# A nanobody against bacterial methionine–tRNA ligase

The starting design is a 126-residue nanobody that sits against a bacterial methionine–tRNA ligase through its CDR2 and CDR3 loops.

Target sequence: MARPIPGVLDVFSIHKKSCLGEVVVSEETETQEGESVESTALISFEDFTKVELRTARVLEVEPHPKADRLWLLKIDGGDEQRQIVAGVRSHYTADELLGKTIIVVWNLQPAKIRGVESRGMLLAVQDGEVVRLMGPDGKVAPGCRVG

Starting nanobody: QVQLQESGGGLVQAGGSLRLSCAASGGSLGHLDVAWFRQAPGKAREFAAGIYPAIFFIDYEDSVKGRFTISRDNAKNTMYLQMNSLKPEDTAVYYCAAVGSWDDITADTLKNIDYWGKGTQVTVSS

This is the structural model for those sequences.
């Protein structure tokens, strides 16, 4: 009676989780398990410089009149105030947003979102069901360049 | 220009599940607002679910919240609708749609949609 050879499924691995999915770090294994990760297309630095990022201060927060998941933000970009629409209402109260310094794509073409004009786009991080705004590591003025 | 093709429709019993796919060709979906609409027999075409990537917003019609999940896979240039806990009322032709500019895609309206798929039939038997 022959014993089956034990399978070698073991991966000496350190699992690390990132926003790109779970990555299995293998050392002496034939098995690798991870989330699907899309291949990243490269851009030139010249293409990146077409995007104007700046700091902005949230001056006012109002509910969107036609969408219960959207905020209207009046923001101070240093030399100009404007309105943007943001889908972070499930993640931030008005009080949490007031006075916050955020990072905005300033030269995005205006858009109309559920009937309201938005003149820029805030940057945020999504980590599963958690959404967090991007901002400076410390206090800075509105209208600073971001690079 | 972008062309959209739905698949994955069919006949399913109440309580069952289907996954619809919407494959795009002739252009990328990656920066577009994308949505699923449905049209039940004798009714107008109505919004079901949508993704608005620039404002971190995913919206659902109230009758499908918690049962339907919209998603997309940019590498495959494909949008999906996972439909769980299906009811006879979900019987409809399902259309995928995409908008090249930020126009309103509302739960109640068909405004300024740039691209429509041909539709796929979903039939939910009781």
């Amino acid at each position: 009676m022959a014993r089956p050879i034990p399978g070698v499924l073991d991966v000496f691995s350190i699992h690390k989780k990132s926003c790109l999915g779970e990555v299995v770090v293998s050392e002496e294994t034939e098995t690798q398990e991870g989330e699907s990760v899309e291949s990243t297309a490269l851009i030139s630095f010249e293409d990146f410089t077409k995007v104007e990022l700046r700091t902005a201060r949230v001056l006012e927060v109002e509910p969107h009149p036609k969408a219960d998941r959207l905020w209207l933000l009046k923001i101070d970009g240093g030399d100009e105030q404007r309105q943007i629409v943001a889908g972070v209402r499930s993640h931030y109260t008005a009080d949490e947003l007031l006075g916050k310094t955020i990072i905005v794509v300033w030269n995005l073409q205006p858009a109309k979102i559920r009937g309201v004009e938005s003149r820029g786009m805030l940057l945020a991080v999504q980590d599963g069901e958690v959404v967090r705004l991007m901002g400076p590591d410390g206090k800075v003025a509105p209208g600073c360049r971001v690079g | 220009q972008v062309q959209l093709q739905e698949s994955g429709g069919g006949l399913v019993q109440a309580g069952g599940s289907l996954r619809l796919s919407c494959a795009a060709s002739g252009g990328s979906l990656g920066h577009l607002d994308v949505a699923w609409f449905r049209q039940a027999p004798g009714k107008a075409r109505e919004f079901a679910a949508g993704i608005y990537p620039a404002i971190f917003f995913i919206d659902y019609e109230d009758s499908v919240k918690g049962r339907f999940t919209i998603s997309r896979d940019n590498a495959k240039n494909t949008m999906y609708l996972q439909m769980n806990s299906l009811k006879p009322e979900d019987t409809a032709v399902y259309y995928c749609a995409a908008v090249g500019s930020w126009d309103d895609i509302t739960a109640d309206t068909l405004k300024n949609i740039d691209y429509w798929g041909k539709g796929t039939q979903v039939t939910v038997s009781s």

Numbering is sequential along each chain and follows no antibody scheme. All structures and outcomes here are computed, and none has been confirmed by experiment.

In CDR2, Ile55 lies against target Leu70 and Ile113 and forms a backbone hydrogen bond with target Gly87. Binder Phe56 rests on target Ala124, binder Phe57 covers target Arg69 and Leu70, and binder Asp59 makes a salt bridge with target Arg114. In CDR3, Trp102 meets target Leu108, Ala111 and Ile113. Binder Asp104 hydrogen-bonds to the backbone of target Arg114 and Gly115, and both it and binder Thr106 lean on that arginine.

Each mutant is made from, and compared with, the best design so far, called the incumbent.

## CDR2 and the surface around target Leu70 and Ala124

The D59Y mutant scores level with the starting design. Binder residue 59 gives up its salt bridge to target Arg114, and the new ring lies against target Arg69. The packing may compensate for the lost charge pair, or the pair may contribute little. The swap is not kept.

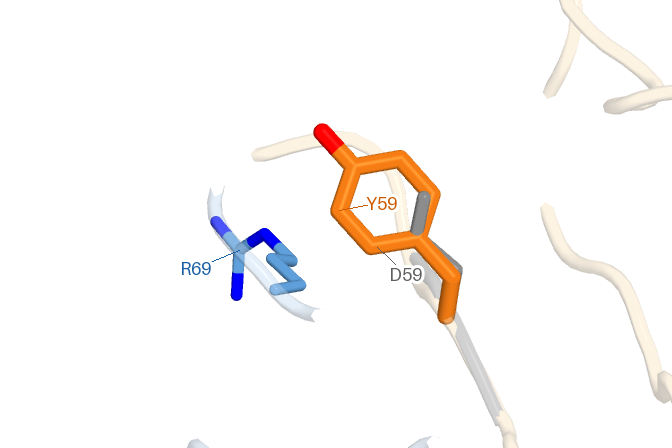
D59Y beside target Arg69, with the old binder laid onto the new pose; close-ups show the old side chain in gray, the new in orange and target residues in blue. Dashes in these pictures mark polar contacts in a single prediction; the text counts only contacts that most of the models share.

I55V+D59T is predicted to leave binding much as it is. Binder Val55 keeps the isoleucine's contacts and adds target Val85 and Ala86, while binder Thr59 trades the salt bridge for a hydrogen bond to target Arg69. The pose shifts: the backbone of binder Gly66 bonds to target Glu129, but binder Phe57 leaves target Leu70 and binder Asp104 loses its bond to the target Arg114 backbone. Gains and losses appear to cancel, and the incumbent stays.

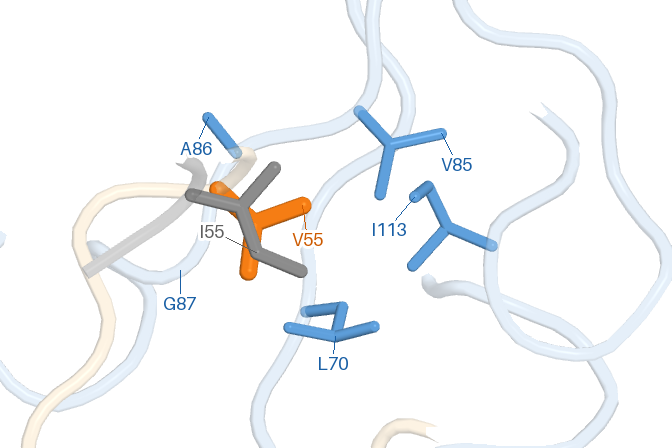
I55V among target Leu70, Val85, Ala86, Gly87 and Ile113.

I55L+D59H+D104Y is expected to be a weaker binder. It cannot be placed reliably, so its new contacts are unknown. The swaps reshape a nonpolar contact and remove both binder carboxylates that engage target Arg114, and any of them could be responsible.

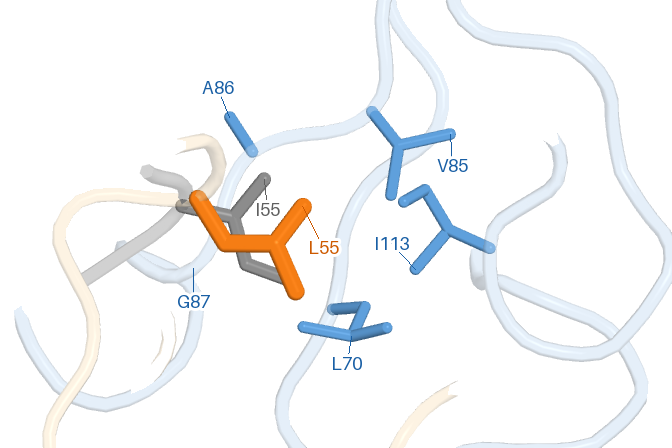
I55L with target Leu70, Val85, Ala86, Gly87 and Ile113.

F57Y scores about the same as the incumbent and is set aside. In a shifted pose, binder Tyr57 still covers target Arg69 and Leu70 and also reaches Gly87. The ring seems to do the same job with or without a hydroxyl.

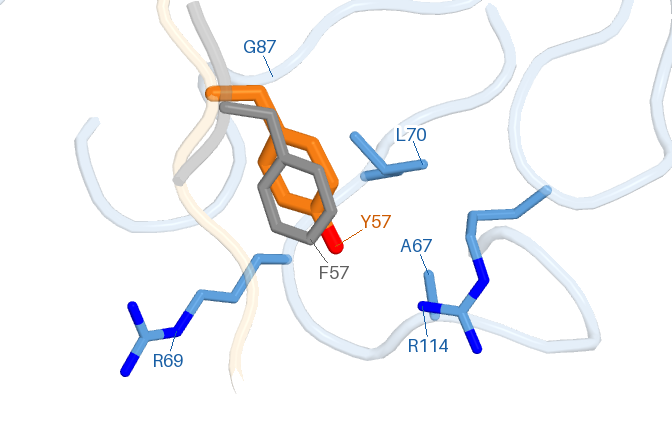
F57Y near target Ala67, Arg69, Leu70, Gly87 and Arg114.

I55S is predicted to impair binding, and the mutant has no dependable pose. Serine could still offer its backbone to target Gly87, but its small polar side chain is probably a poor replacement for isoleucine against the hydrocarbon of target Leu70 and Ile113.

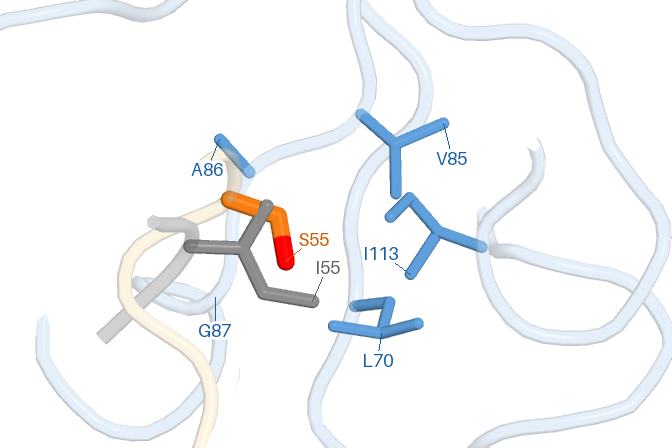
I55S with target Leu70, Gly87, Ile113 and their neighbors.

F56Y makes no appreciable difference to predicted binding. Binder Tyr56 stays on target Ala124, extends over Leu122 and Leu123, and hydrogen-bonds to the backbone of Leu122 and Ala124. Binder Ile55 also gains target Ala86. The new bonds may only repay the cost of taking polar groups out of water, and phenylalanine is retained.

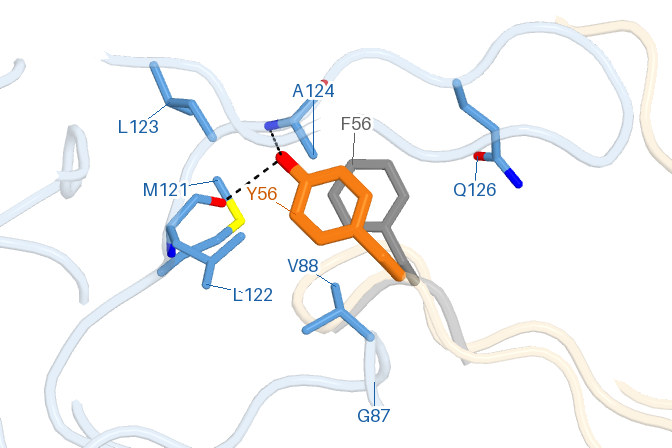
F56Y beside target Leu122, Leu123, Ala124 and Gln126.

I55M also scores on a par with the incumbent, which is still the starting design. Methionine lies against target Val85 and Ala86 in place of the contacts with Leu70, Ile113 and Gly87. A flexible nonpolar side chain can apparently find alternative packing here.

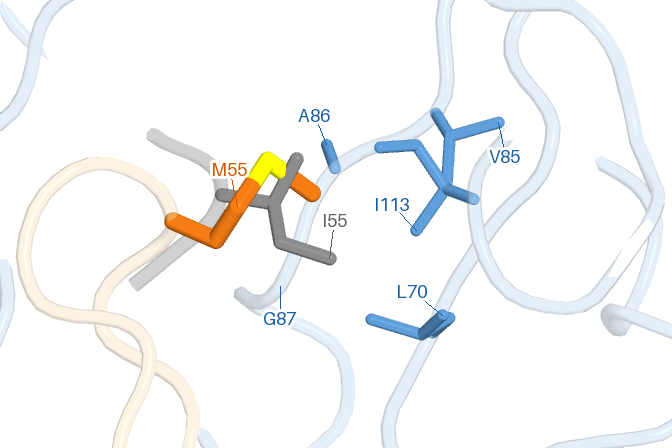
I55M among target Leu70, Val85, Ala86, Gly87 and Ile113.

F57W+D103S is predicted to improve binding and becomes the incumbent. Binder Trp57 keeps target Leu70, leaves Arg69, and reaches Ala67, Ile113 and Arg114. Binder Asp103 only grazes target Lys112, and the serine replacing it has no persistent partner. A broad indole bridging separate stretches of the target is a plausible source of the gain, although neither swap is tested alone.

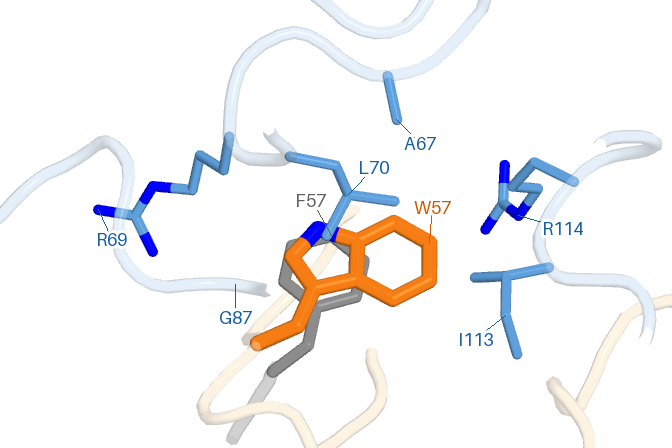
F57W with target Ala67, Arg69, Leu70, Ile113 and Arg114.

F56I+I58S scores below the new incumbent and yields no reliable pose. Before the swaps, binder Phe56 spans target Ala124, Gln126 and Val131, whereas binder Ile58 merely brushes target Arg69. Losing the flat ring may be the cost, but serine at 58 could also unsettle the loop.

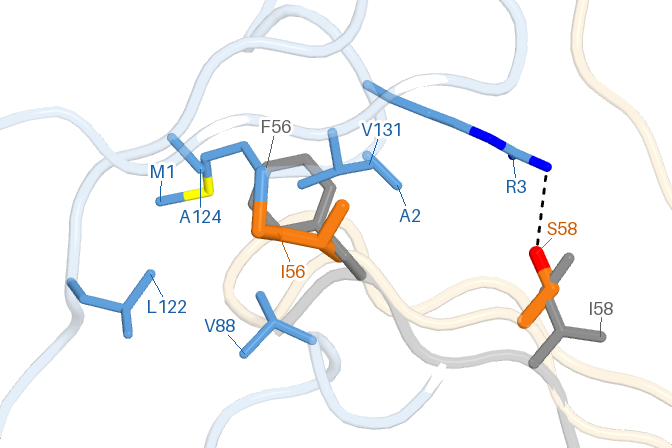
F56I+I58S, with target residues including Val88, Leu122, Ala124 and Val131.

## CDR3 and CDR2 around target Ile113

V99I is expected to be a stronger binder and is carried forward. Neither side chain at binder position 99 touches the target consistently, yet the contacts of CDR3 change. Binder Trp102 gains packing and a hydrogen bond to the backbone at target Gln109, and binder Ser103 pairs its backbone with that of target Lys112. Target Arg114 meanwhile loses its hydrogen bond and salt bridge with binder Asp104 and its contact with binder Thr106. The extra bulk probably acts indirectly, by adjusting how the loop sits.

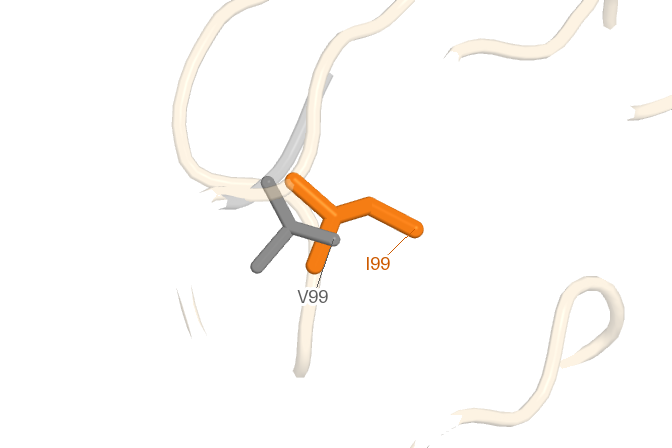
V99I, with no target residue close enough to be drawn.

I55V, now on its own, scores far below the incumbent. Binder Ile55 holds target Gly87 by a backbone bond and rests on Ile113, while the valine mutant cannot be placed with confidence. The same swap is tolerated alongside D59T in the starting design, so its effect seems to depend on context. Perhaps the altered loops can no longer shift to accommodate a shorter side chain.

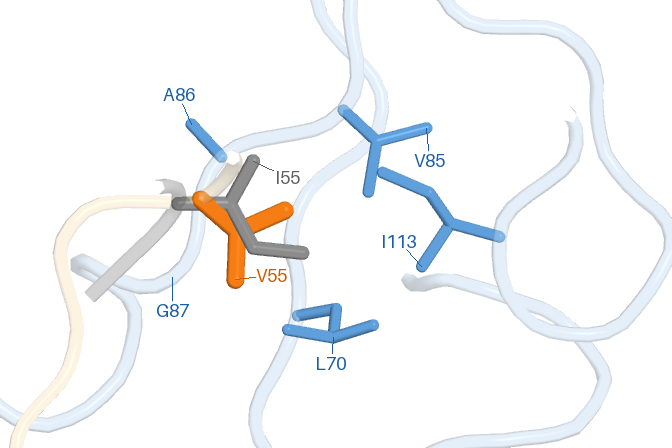
I55V near target Leu70, Val85, Ala86, Gly87 and Ile113.

I55V+I105M is predicted to impair binding severely, again leaving the pose uncertain. In the incumbent, binder Ile105 pairs its backbone with target Lys112 and Arg114 and shares target Ile113 with binder Ile55. Since I55V alone brings a large loss, this shows only that methionine fails to rescue it.

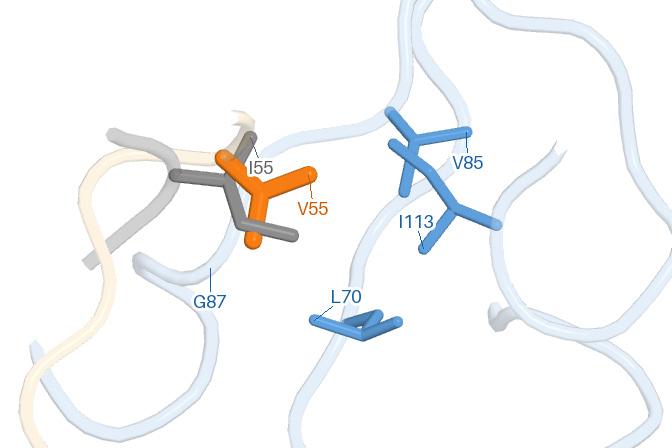
The I55V swap of I55V+I105M, with target Leu70, Val85, Gly87 and Ile113.

## The contact loops and neighboring CDR1

A54T+F56Y+S103K scores below the incumbent. Binder Thr54 settles on target Met121, which alanine only skims. Binder Tyr56 again bonds to the backbone of target Leu122 and Ala124, and exchanges packing with Gln126 and Val131 for Val88 and Leu122. Binder residue 103 loses its backbone bond to target Lys112, although binder Asp104 now touches that lysine. Binder Trp57 also loses its packing on target Ile113, and binder Trp102 its packing on target Gln109. Repulsion between the lysines could contribute, but the swaps cannot be separated.

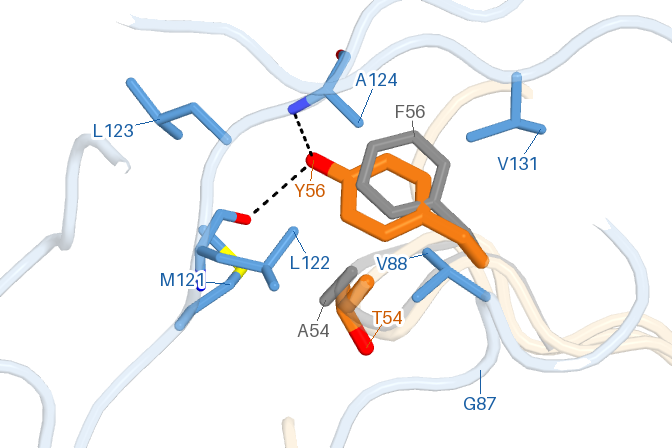
F56Y and A54T beside target Val88, Met121, Leu122, Ala124 and Val131.

G30R leaves predicted binding essentially unchanged and is not adopted. Neither glycine nor arginine at this CDR1 position makes lasting contact with the target, so the added charge appears to find no partner.

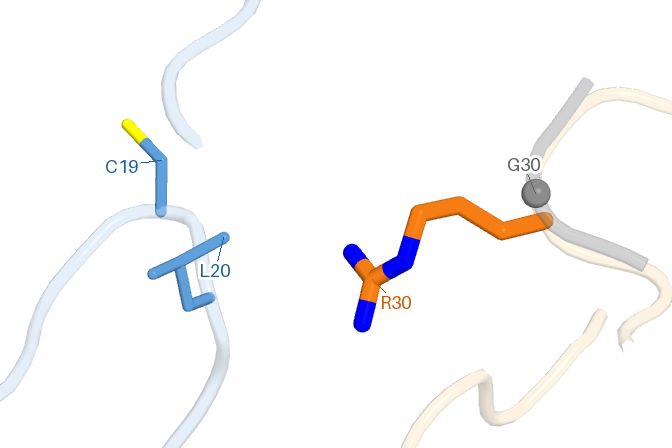
G30R, with target Cys19 and Leu20.

F56L+D59A+W102E is expected to be a much weaker binder, with no trustworthy pose. It removes the ring over target Ala124, the salt bridge to target Arg114, and the indole against target Leu108, Gln109 and Ala111. Alanine also relieves the close approach of binder Asp59 to the like-charged target Asp68, but any benefit is outweighed. Glutamate seems ill suited to the tryptophan's largely nonpolar site, though its share of the loss is unknown.

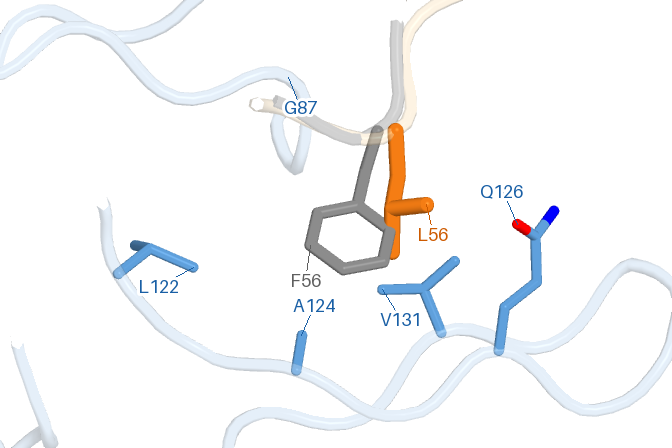
F56L, with the mutant laid onto the earlier design's pose, near target Leu122, Ala124, Gln126 and Val131.

A54K+F56T+I58W scores far below the incumbent, and its placement is unresolved. Threonine is probably too small to span target Ala124, Gln126 and Val131 as phenylalanine does. Binder Ala54 only just reaches target Met121 and Leu122, as binder Ile58 does target Arg69, so the bulky replacements might also crowd the interface.

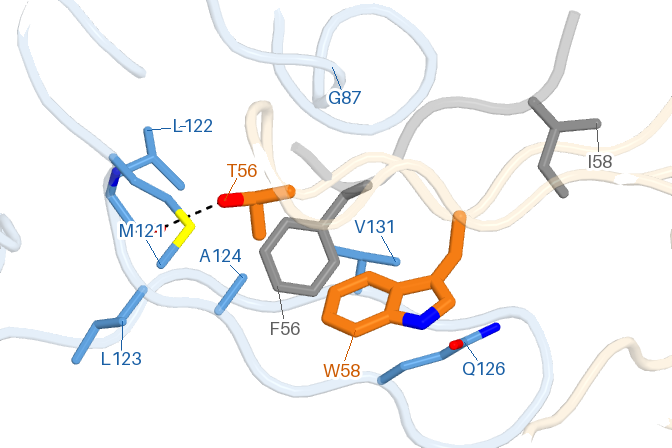
F56T and I58W, with target residues including Met121, Leu122, Ala124 and Val131.

For I55V+W57Y, predicted binding is sharply impaired, and no convincing pose emerges. Tyrosine offers less surface than the tryptophan lying across target Ala67, Leu70, Ile113 and Arg114. However, I55V alone is enough for a large loss, so the cost of W57Y remains open.

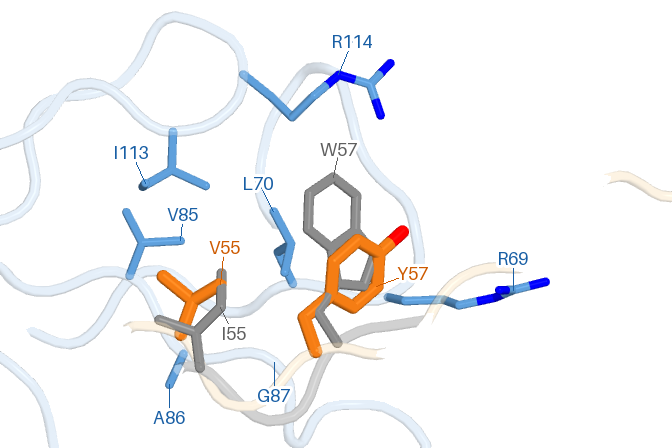
W57Y and I55V near target Arg69, Leu70, Gly87, Ile113 and Arg114.

L29I+G30R+D33S scores above the incumbent and replaces it. None of these CDR1 positions holds a steady contact before or after. Elsewhere, binder Lys65 loses a salt bridge to target Asp68, and binder Ile105 loses its backbone bond to target Arg114. The contacts do not explain the gain. Because G30R alone is neutral, L29I, D33S or some combination of the swaps presumably matters.

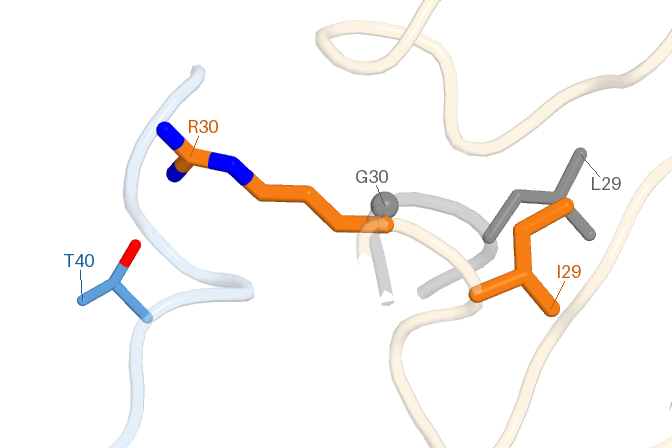
G30R and L29I, with target Thr40.

## The interface as a whole

The best design overall carries L29I+G30R+D33S+F57W+V99I+D103S. It is expected to be a much stronger binder than the starting design, and its interface is predicted with moderate confidence.

Final nanobody: QVQLQESGGGLVQAGGSLRLSCAASGGSIRHLSVAWFRQAPGKAREFAAGIYPAIFWIDYEDSVKGRFTISRDNAKNTMYLQMNSLKPEDTAVYYCAAIGSWSDITADTLKNIDYWGKGTQVTVSS

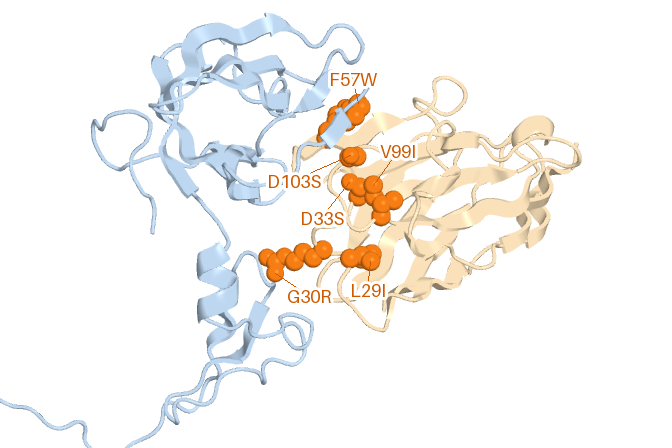
The whole final complex, with the target in pale blue, the binder in pale orange and side chains that differ from the start as orange spheres.

The predictions favor nonpolar and aromatic side chains in CDR2, supported by backbone hydrogen bonding. Binder position 55 is best left as isoleucine, resting on target Ile113 and bonded to Gly87. Position 56 suits an aromatic ring over target Ala124, Gln126 and Val131, with no evident benefit from a hydroxyl. Position 57 suits tryptophan, which spans target Ala67, Leu70, Ile113 and Arg114. Alanine at binder position 54 is enough to meet target Met121.

In CDR3, the favored design lays Trp102 against target Leu108, Pro110, Ala111, Ser118, Gly120 and Met121, with a hydrogen bond to the Gln109 backbone. Binder Asp104 bonds to the backbone of target Lys112 and Arg114 and joins binder Asp59 in pairing with the arginine's charge, although Asp59 is replaceable in the starting design. Away from direct contact, the predictions also favor binder Ile99 and the CDR1 swaps taken together.

They argue against serine at binder position 55, and against valine there once Trp57, Ile99 and Ser103 are present. Mutants that lose the ring at 56, the tryptophan at 102 or the aspartate at 104 all score lower, though always alongside other swaps, so the cautious choice is to preserve those features.